# Side-chain replacements in a minibinder against a DUF2020 protein

The target is the DUF2020 domain-containing protein from *Longimycelium tulufanense*.

Target sequence: MASPGERPTPPDTAAATAVELPAEPKPERDGPCPYLETKFVAEANGQKVGTVKVSADKPHPTCFFTGLDGKEQLRSRVYVGDPGVARELVDQAAPVSESSKAELTGGWKGGRMPTSNGSVFAVAKDGKAVVITSNQETTFKAQRIAQKVIAKLGL

Starting binder: QPFDSPEELLELFAEFSGVELNERELRAFFRSFLRALGLSEEEVARLVASMSVPEMLRFMREWWRRRRQ

Co-folded model of the target and the binder:
């Protein structure tokens, strides 16, 4: 199921670089998530997980963790490719004007912010991006999950 | 269902507190901590609205200290 776009159009200066973003990932197959154990996510995010779905994206799917109530608890998106795309995915998830700096060991940089439905922690390094969206309003839970993703995938 | 404990939240805070926190981030974390203490949403809202950042930090520090005594 695709997320219909309210994706902001890049600023006119950034849009002149013609950075094309990959399609929004959608849940297409049953899990498990190949790089995040369900037990770990439940413990880190503080809630039981009901259903796990994954997208078709390569090399790493986006993982969608749904609670027992049928609502999304956590989404983990991993991009590997073009450095400009990686940076733009982070900037879309955690716009600089609305977010605080996010950093992780190893040169990862991006943004973190509470959202109306929880929080987001998004970081990029070279051509890689990790974007964690959580229904928990503290970004520290999403940060711990991002750290685990990077470690599990050797990013 | 797993629930955060107040102790686990403060351990998480200490692990990642090297990042400069803005007030919005601290208030979001403090609300999570108060919920883990078992406070109702009304109590959480009242406390967060009435407290400064230094008071929130002191509250968490004093709570941790009492648990360790």
């Amino acid at each position: 199921m695709a997320s219909p776009g309210e994706r902001p159009t890049p600023p006119d200066t950034a849009a002149a670089t013609a950075v094309e973003l990959p399609a929004e990932p959608k849940p297409e197959r049953d899990g498990p998530c190949p790089y995040l154990e369900t037990k770990f996510v439940a413990e880190a995010n503080g809630q039981k997980v009901g259903t796990v779905k994954v997208s078709a994206d390569k090399p790493h799917p986006t993982c969608f963790f749904t609670g027992l109530d049928g609502k999304e608890q956590l989404r983990s998106r991993v991009y590997v490719g073009d450095p400009g795309v990686a940076r733009e995915l982070v900037d879309q998830a955690a716009p600089v004007s609305e977010s605080s700096k996010a950093e992780l060991t190893g040169g990862w940089k991006g943004g973190r912010m509470p959202t109306s439905n929880g929080s987001v922690f998004a970081v990029a390094k070279d051509g890689k991006a990790v974007v964690i969206t959580s229904n928990q309003e503290t970004t520290f839970k999403a940060q711990r999950i991002a750290q685990k993703v990077i470690a599990k995938l050797g990013l | 269902q797993p629930f955060d404990s107040p102790e686990e939240l403060l351990e998480l805070f200490a692990e990642f507190s090297g990042v400069e926190l803005n007030e919005r981030e601290l208030r979001a974390f403090f609300r999570s901590f108060l919920r883990a203490l078992g406070l109702s949403e009304e109590e959480v809202a009242r406390l967060v609205a009435s407290m400064s950042v230094p008071e929130m930090l002191r509250f968490m520090r004093e709570w941790w200290r009492r648990r360790r005594q």

All structures here, and all verdicts on whether a change helps binding, are computed rather than measured.

## The binder's second helix

Round 1 tests E25D+A28L, and computed binding goes down. In the starting design, the first incumbent, binder Glu25 hydrogen-bonds to target Thr139 and binder Ala28 lies against target Glu137. The variant cannot be placed reliably. Aspartate may fall short of its partner, or leucine may crowd the interface.

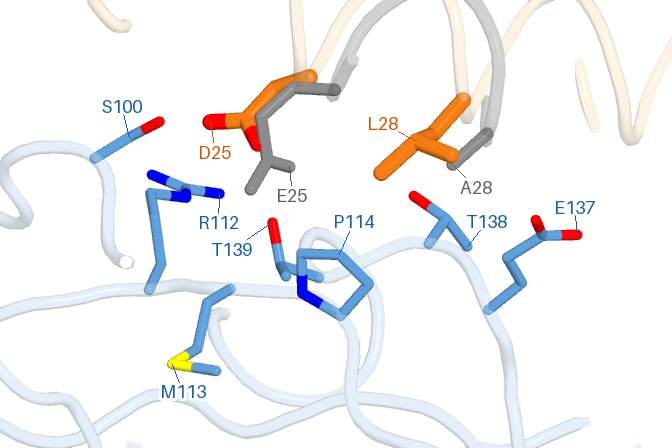
E25D+A28L near target Glu137 and Thr139, with old side chains gray, new ones orange and target residues blue. The close-ups each come from a single predicted structure, whose polar contacts are dashed; the text follows the consensus of the predictions, so the two can differ.

In round 2, R24K+S32K is expected to reduce affinity sharply. Binder Arg24 normally rests on target Pro114 and hydrogen-bonds to the Glu98 backbone, while binder Ser32 meets target Thr138. No dependable complex emerges. Lysine lacks arginine's flat, branched hydrogen-bonding group and is much longer than serine, so either replacement could be responsible.

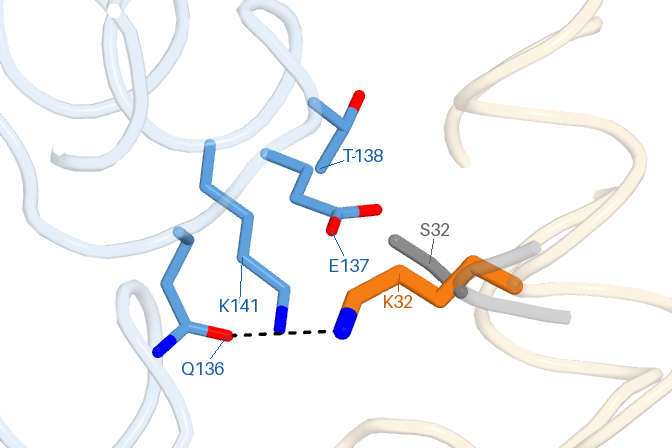
S32K beside target Glu137, Thr138 and Lys141.

E25L+F29Y, in round 3, is predicted to be very harmful and leaves the binding mode uncertain. Leucine cannot keep the side-chain hydrogen bond to target Thr139. Tyrosine adds a hydroxyl where binder Phe29 sits against target Thr138 and Phe140, which could be costly if it is buried without a partner.

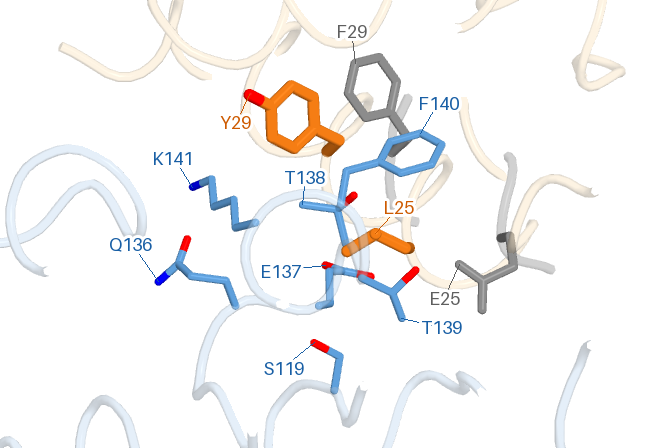
E25L+F29Y laid onto the incumbent's pose, near target Thr138, Thr139 and Phe140.

## The first helix and its flanking loops

The round 4 variant, E15W+L21E, underperforms badly in silico. It gives up binder Glu15's salt bridge to target Arg144 and puts a charge where binder Leu21 covers target Phe140. A carboxylate is a poor partner for an aromatic face, but without a trustworthy model the two effects cannot be separated.

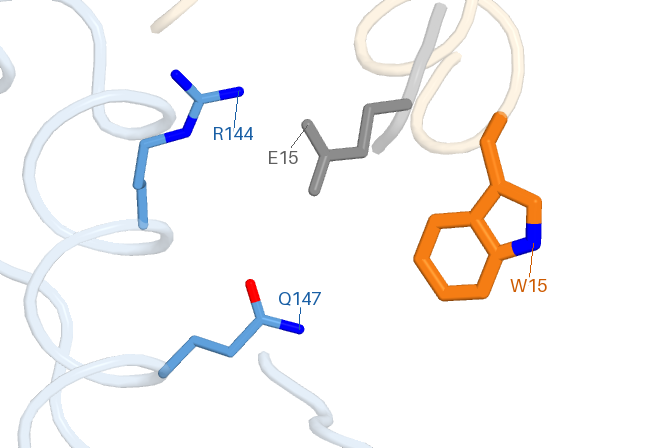
E15W laid onto the incumbent's pose, beside target Arg144 and Gln147.

Computed binding also falls with F16L+E25K in round 5, and the placement is again unresolved. Binder Phe16 spans target Phe140, Gln143 and Gln147, a surface that leucine would probably cover less fully. Lysine meanwhile reverses the charge of the binder residue that bonds to target Thr139.

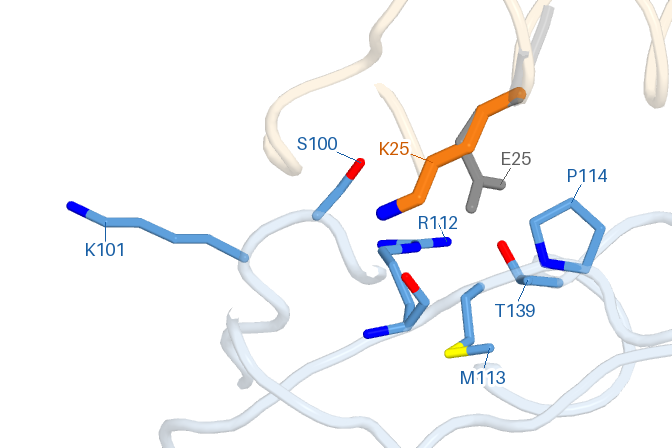
E25K laid onto the incumbent's pose, near target Arg112 and Thr139.

Round 6 introduces D4T+S5T, and computed binding goes up. Binder Asp4's salt bridge to target Lys141 gives way to a hydrogen bond and close packing from Thr4, while position 5 has no lasting target contact in either form. Farther away, the binder's Asn22 backbone gains a hydrogen bond to target Ser100, and its Glu25 engages target Pro114 and the Met113 backbone. The pair may help seat the whole binder, and it becomes part of the incumbent.

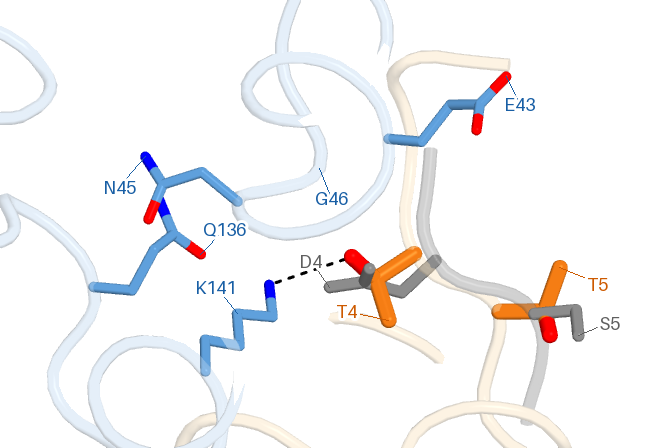
D4T+S5T near target Gly46 and Lys141.

E8A+F13L is predicted to be helpful in round 7 and is carried forward. Binder Leu13 lies against target Phe140 just as Phe13 did, and neither Glu8 nor Ala8 consistently reaches the target. The contacts do not explain the gain, although alanine generally favors helix formation.

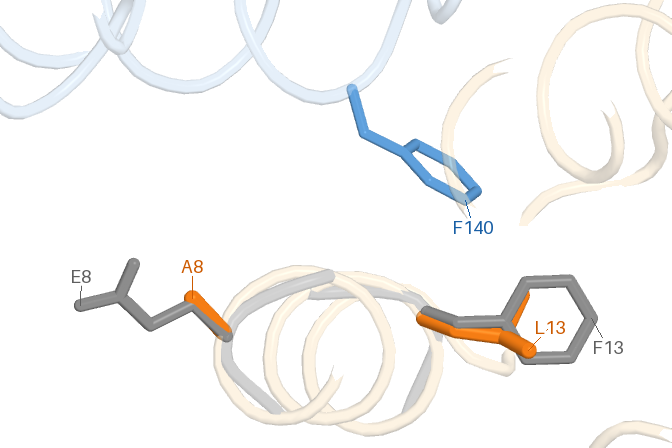
E8A+F13L, shown with target Phe140.

In round 8, E15R underperforms the incumbent in silico. Binder Glu15 only grazes target Gln147 in the incumbent's model, but Arg15 brings a positive charge close to target Arg144. Repulsion is the likely cost, so even a lightly engaged position can be sensitive to charge.

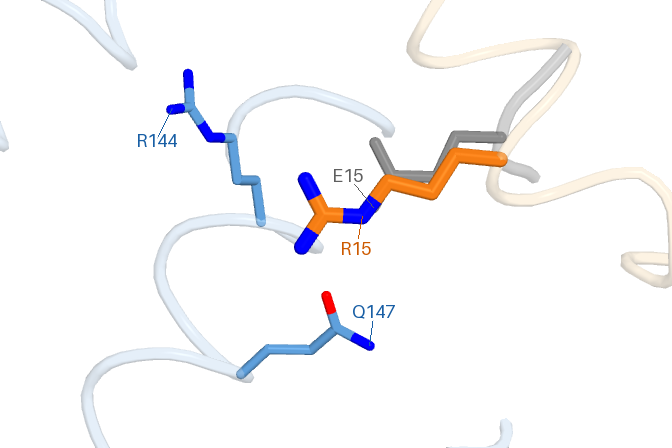
E15R beside target Arg144 and Gln147.

F16Y+R24S is expected to reduce affinity in round 9. Binder Tyr16 keeps the phenylalanine's contacts and adds a hydrogen bond to target Gln147. Binder Ser24, however, hardly reaches target Pro114 and loses arginine's hydrogen bonds to the Glu98 and Pro114 backbones. Contacts also shift at the binder's N-terminus. The losses at position 24 plausibly outweigh the added bond, though neither replacement is tested alone.

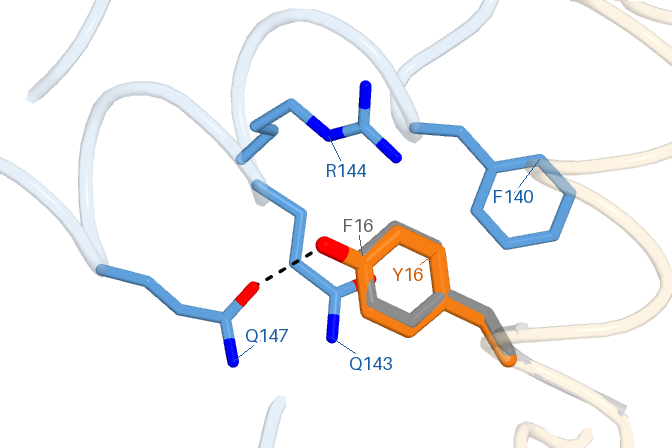
F16Y among target Phe140, Gln143, Arg144 and Gln147.

With N22L in round 10, computed binding drops steeply. Binder Asn22 hydrogen-bonds to target Ser100 through both backbone and side chain, whereas Leu22 merely rests against it. Binder Leu12 gains contact with target Arg144, but binder Val19 leaves target Arg112 and Phe140, and binder Arg24 loses its bond to the target's Pro114 backbone. Asparagine thus appears to hold the loop between the helices in position.

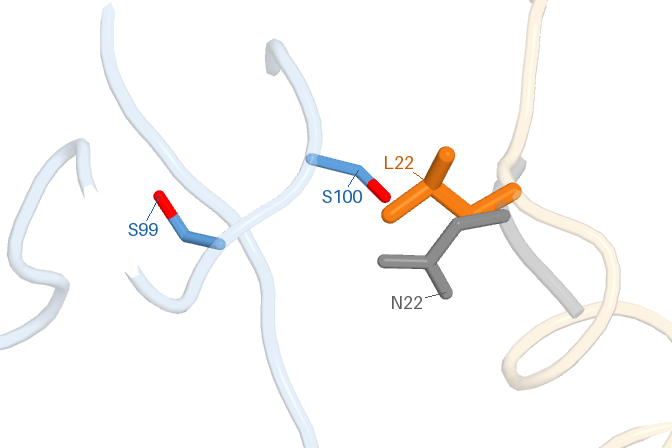
N22L beside target Ser99 and Ser100.

## The site around target Arg112 and Thr139

Round 11 combines E25Y+S32V, which is predicted to be strongly harmful. In the incumbent, binder Glu25 forms a salt bridge with target Arg112, hydrogen-bonds to Thr139 and lies against Pro114. Tyrosine removes that charge and adds bulk, while valine puts a branched, nonpolar group where binder Ser32 meets target Thr138. The variant has no well-defined placement.

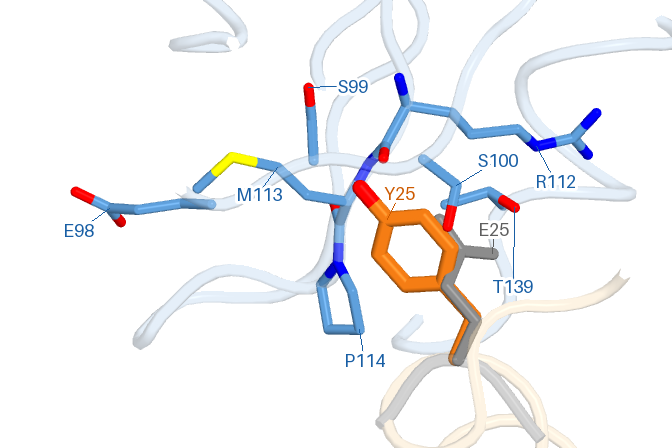
E25Y laid onto the incumbent's pose, near target Arg112, Pro114 and Thr139.

E25R alone, in round 12, is expected to reduce affinity greatly and likewise yields no reliable complex. Here the loss can be assigned to binder position 25. Arginine would face target Arg112 with a like charge, replacing attraction with repulsion.

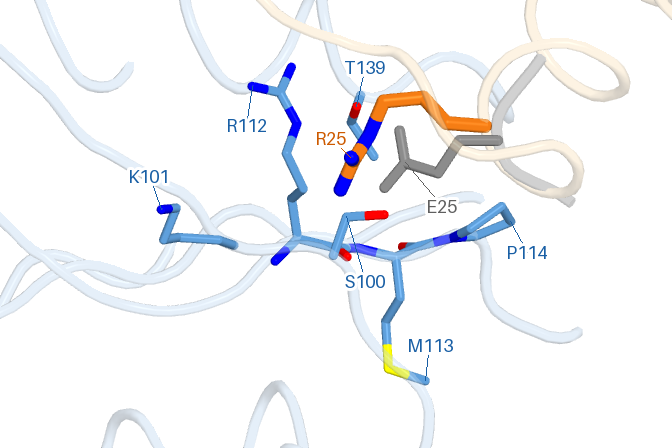
E25R laid onto the incumbent's pose, near target Arg112 and Thr139.

L9F+E25Q underperforms by a wide margin in silico in round 13, with no settled binding mode. Binder Leu9 only brushes target Thr138 and Lys141, and the effect of a ring there is not isolated. Glutamine keeps glutamate's shape but cannot form the salt bridge to target Arg112. Taken with the earlier aspartate variant, this suggests that binder position 25 needs both charge and reach, though the accompanying replacements leave some doubt.

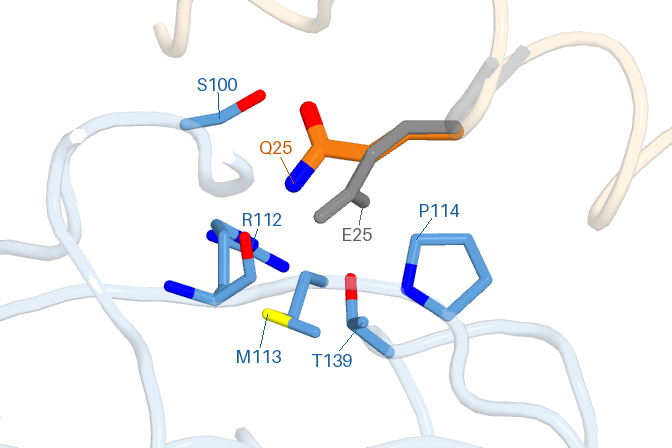
E25Q laid onto the incumbent's pose, near target Arg112, Pro114 and Thr139.

## Target Phe140, Lys141 and Pro114

In round 14, F16Y+L21A sends computed binding far down. Binder Leu21 lies against target Arg112 and Phe140, but Ala21 scarcely reaches Phe140. Binder Tyr16 now contacts only target Gln143, and binder Val19 also slips off Phe140. Since tyrosine kept its contacts in round 9, the smaller residue at position 21 may be what loosens this hydrophobic cluster.

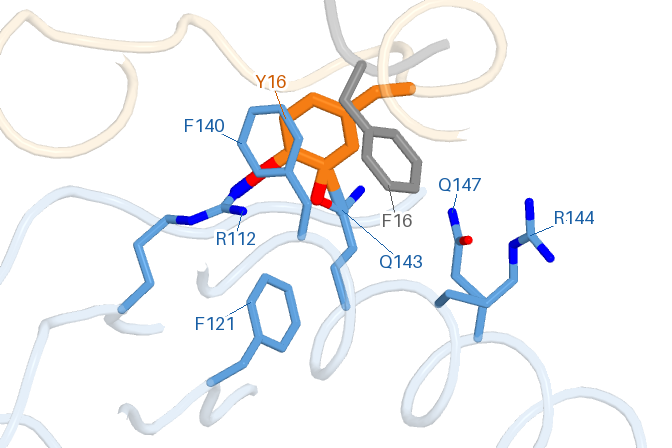
F16Y with target Phe140, Gln143, Arg144 and Gln147.

Round 15 applies T4D+R24I, which is predicted to be harmful. Binder Asp4 restores the salt bridge to target Lys141 at the expense of threonine's packing. Binder Ile24 still rests on target Pro114 but cannot reproduce arginine's hydrogen bonds to the target backbone, and binder Val19 and Glu25 lose packing against target Arg112. The result fits a preference for Thr4, Arg24 or both.

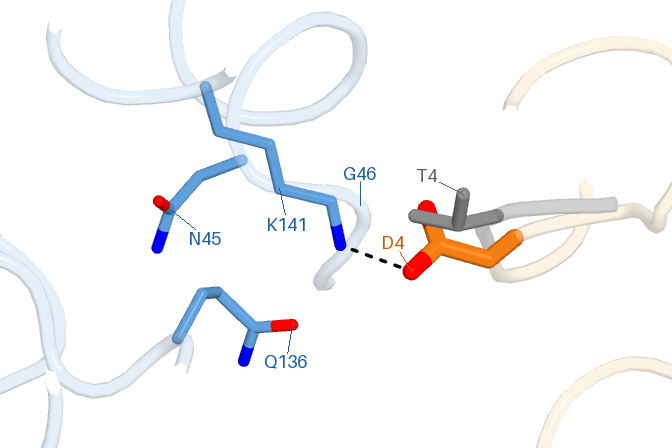
T4D near target Gly46 and Lys141.

L9Y, in round 16, is expected to enhance affinity and joins the incumbent. Where binder Leu9 made only glancing contact, Tyr9 packs against target Lys141 and hydrogen-bonds to it. Tyrosine suits lysine, offering a ring for the hydrocarbon chain and a hydroxyl for polar contact. This apparently outweighs the loss of binder Ser32's contact with target Thr138.

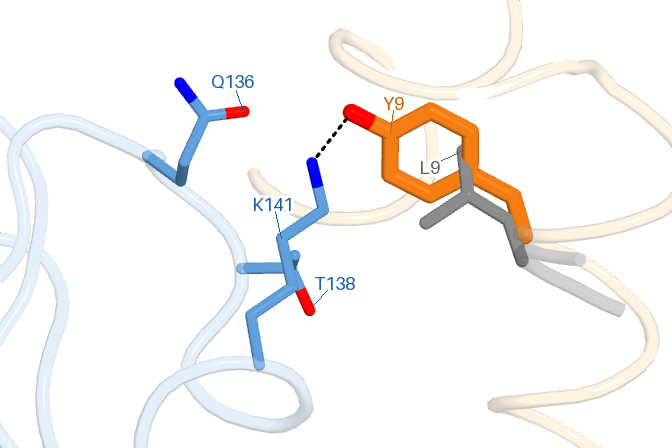
L9Y beside target Gln136, Thr138 and Lys141.

Round 17 tests A28H, and computed binding goes down sharply. Binder Ala28 fits against target Pro114 and Glu137, whereas the histidine variant cannot be placed with confidence. The space probably admits only a small side chain, which would also fit the leucine result in round 1.

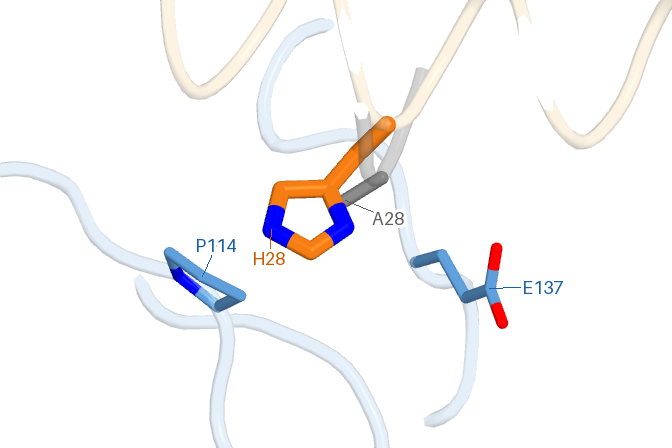
A28H beside target Pro114 and Glu137.

## What the predictions favor

The best design carries D4T+S5T+E8A+L9Y+F13L. It far outperforms the starting binder in silico, and its interface is predicted with confidence.

Final binder: QPFTTPEAYLELLAEFSGVELNERELRAFFRSFLRALGLSEEEVARLVASMSVPEMLRFMREWWRRRRQ

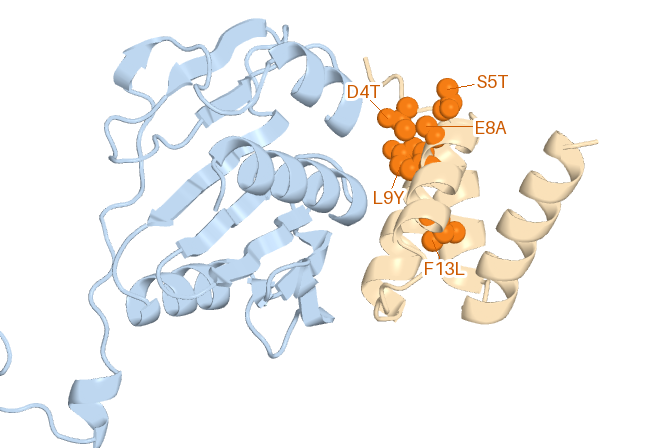
The final complex, with the target pale blue, the binder pale orange and side chains that differ from the start as orange spheres.

The predictions favor a hydrophobic cluster over target Phe140, supplied by binder Leu12, Leu13, Phe16, Val19, Leu21 and Phe29. At target Lys141 they favor neutral side chains that both pack and hydrogen-bond: binder Tyr9 and, less certainly, Thr4.

Polar contacts surround this cluster. Binder Glu25 pairs with target Arg112 and bonds to Ser100 and Thr139, binder Asn22 holds target Ser100, and binder Arg24 bonds to the target's Pro114 backbone. Binder Glu15 complements target Arg144. Binder Arg31 and Arg35 form salt bridges with target Glu137, though neither is varied here.

The clearest changes to avoid, on these predictions, are a positive charge at binder position 15 or 25, a nonpolar residue in place of Asn22, and bulk at position 28. Paired replacements also argue, more tentatively, against shrinking or charging binder Leu21, giving up Arg24, or using anything but glutamate at position 25.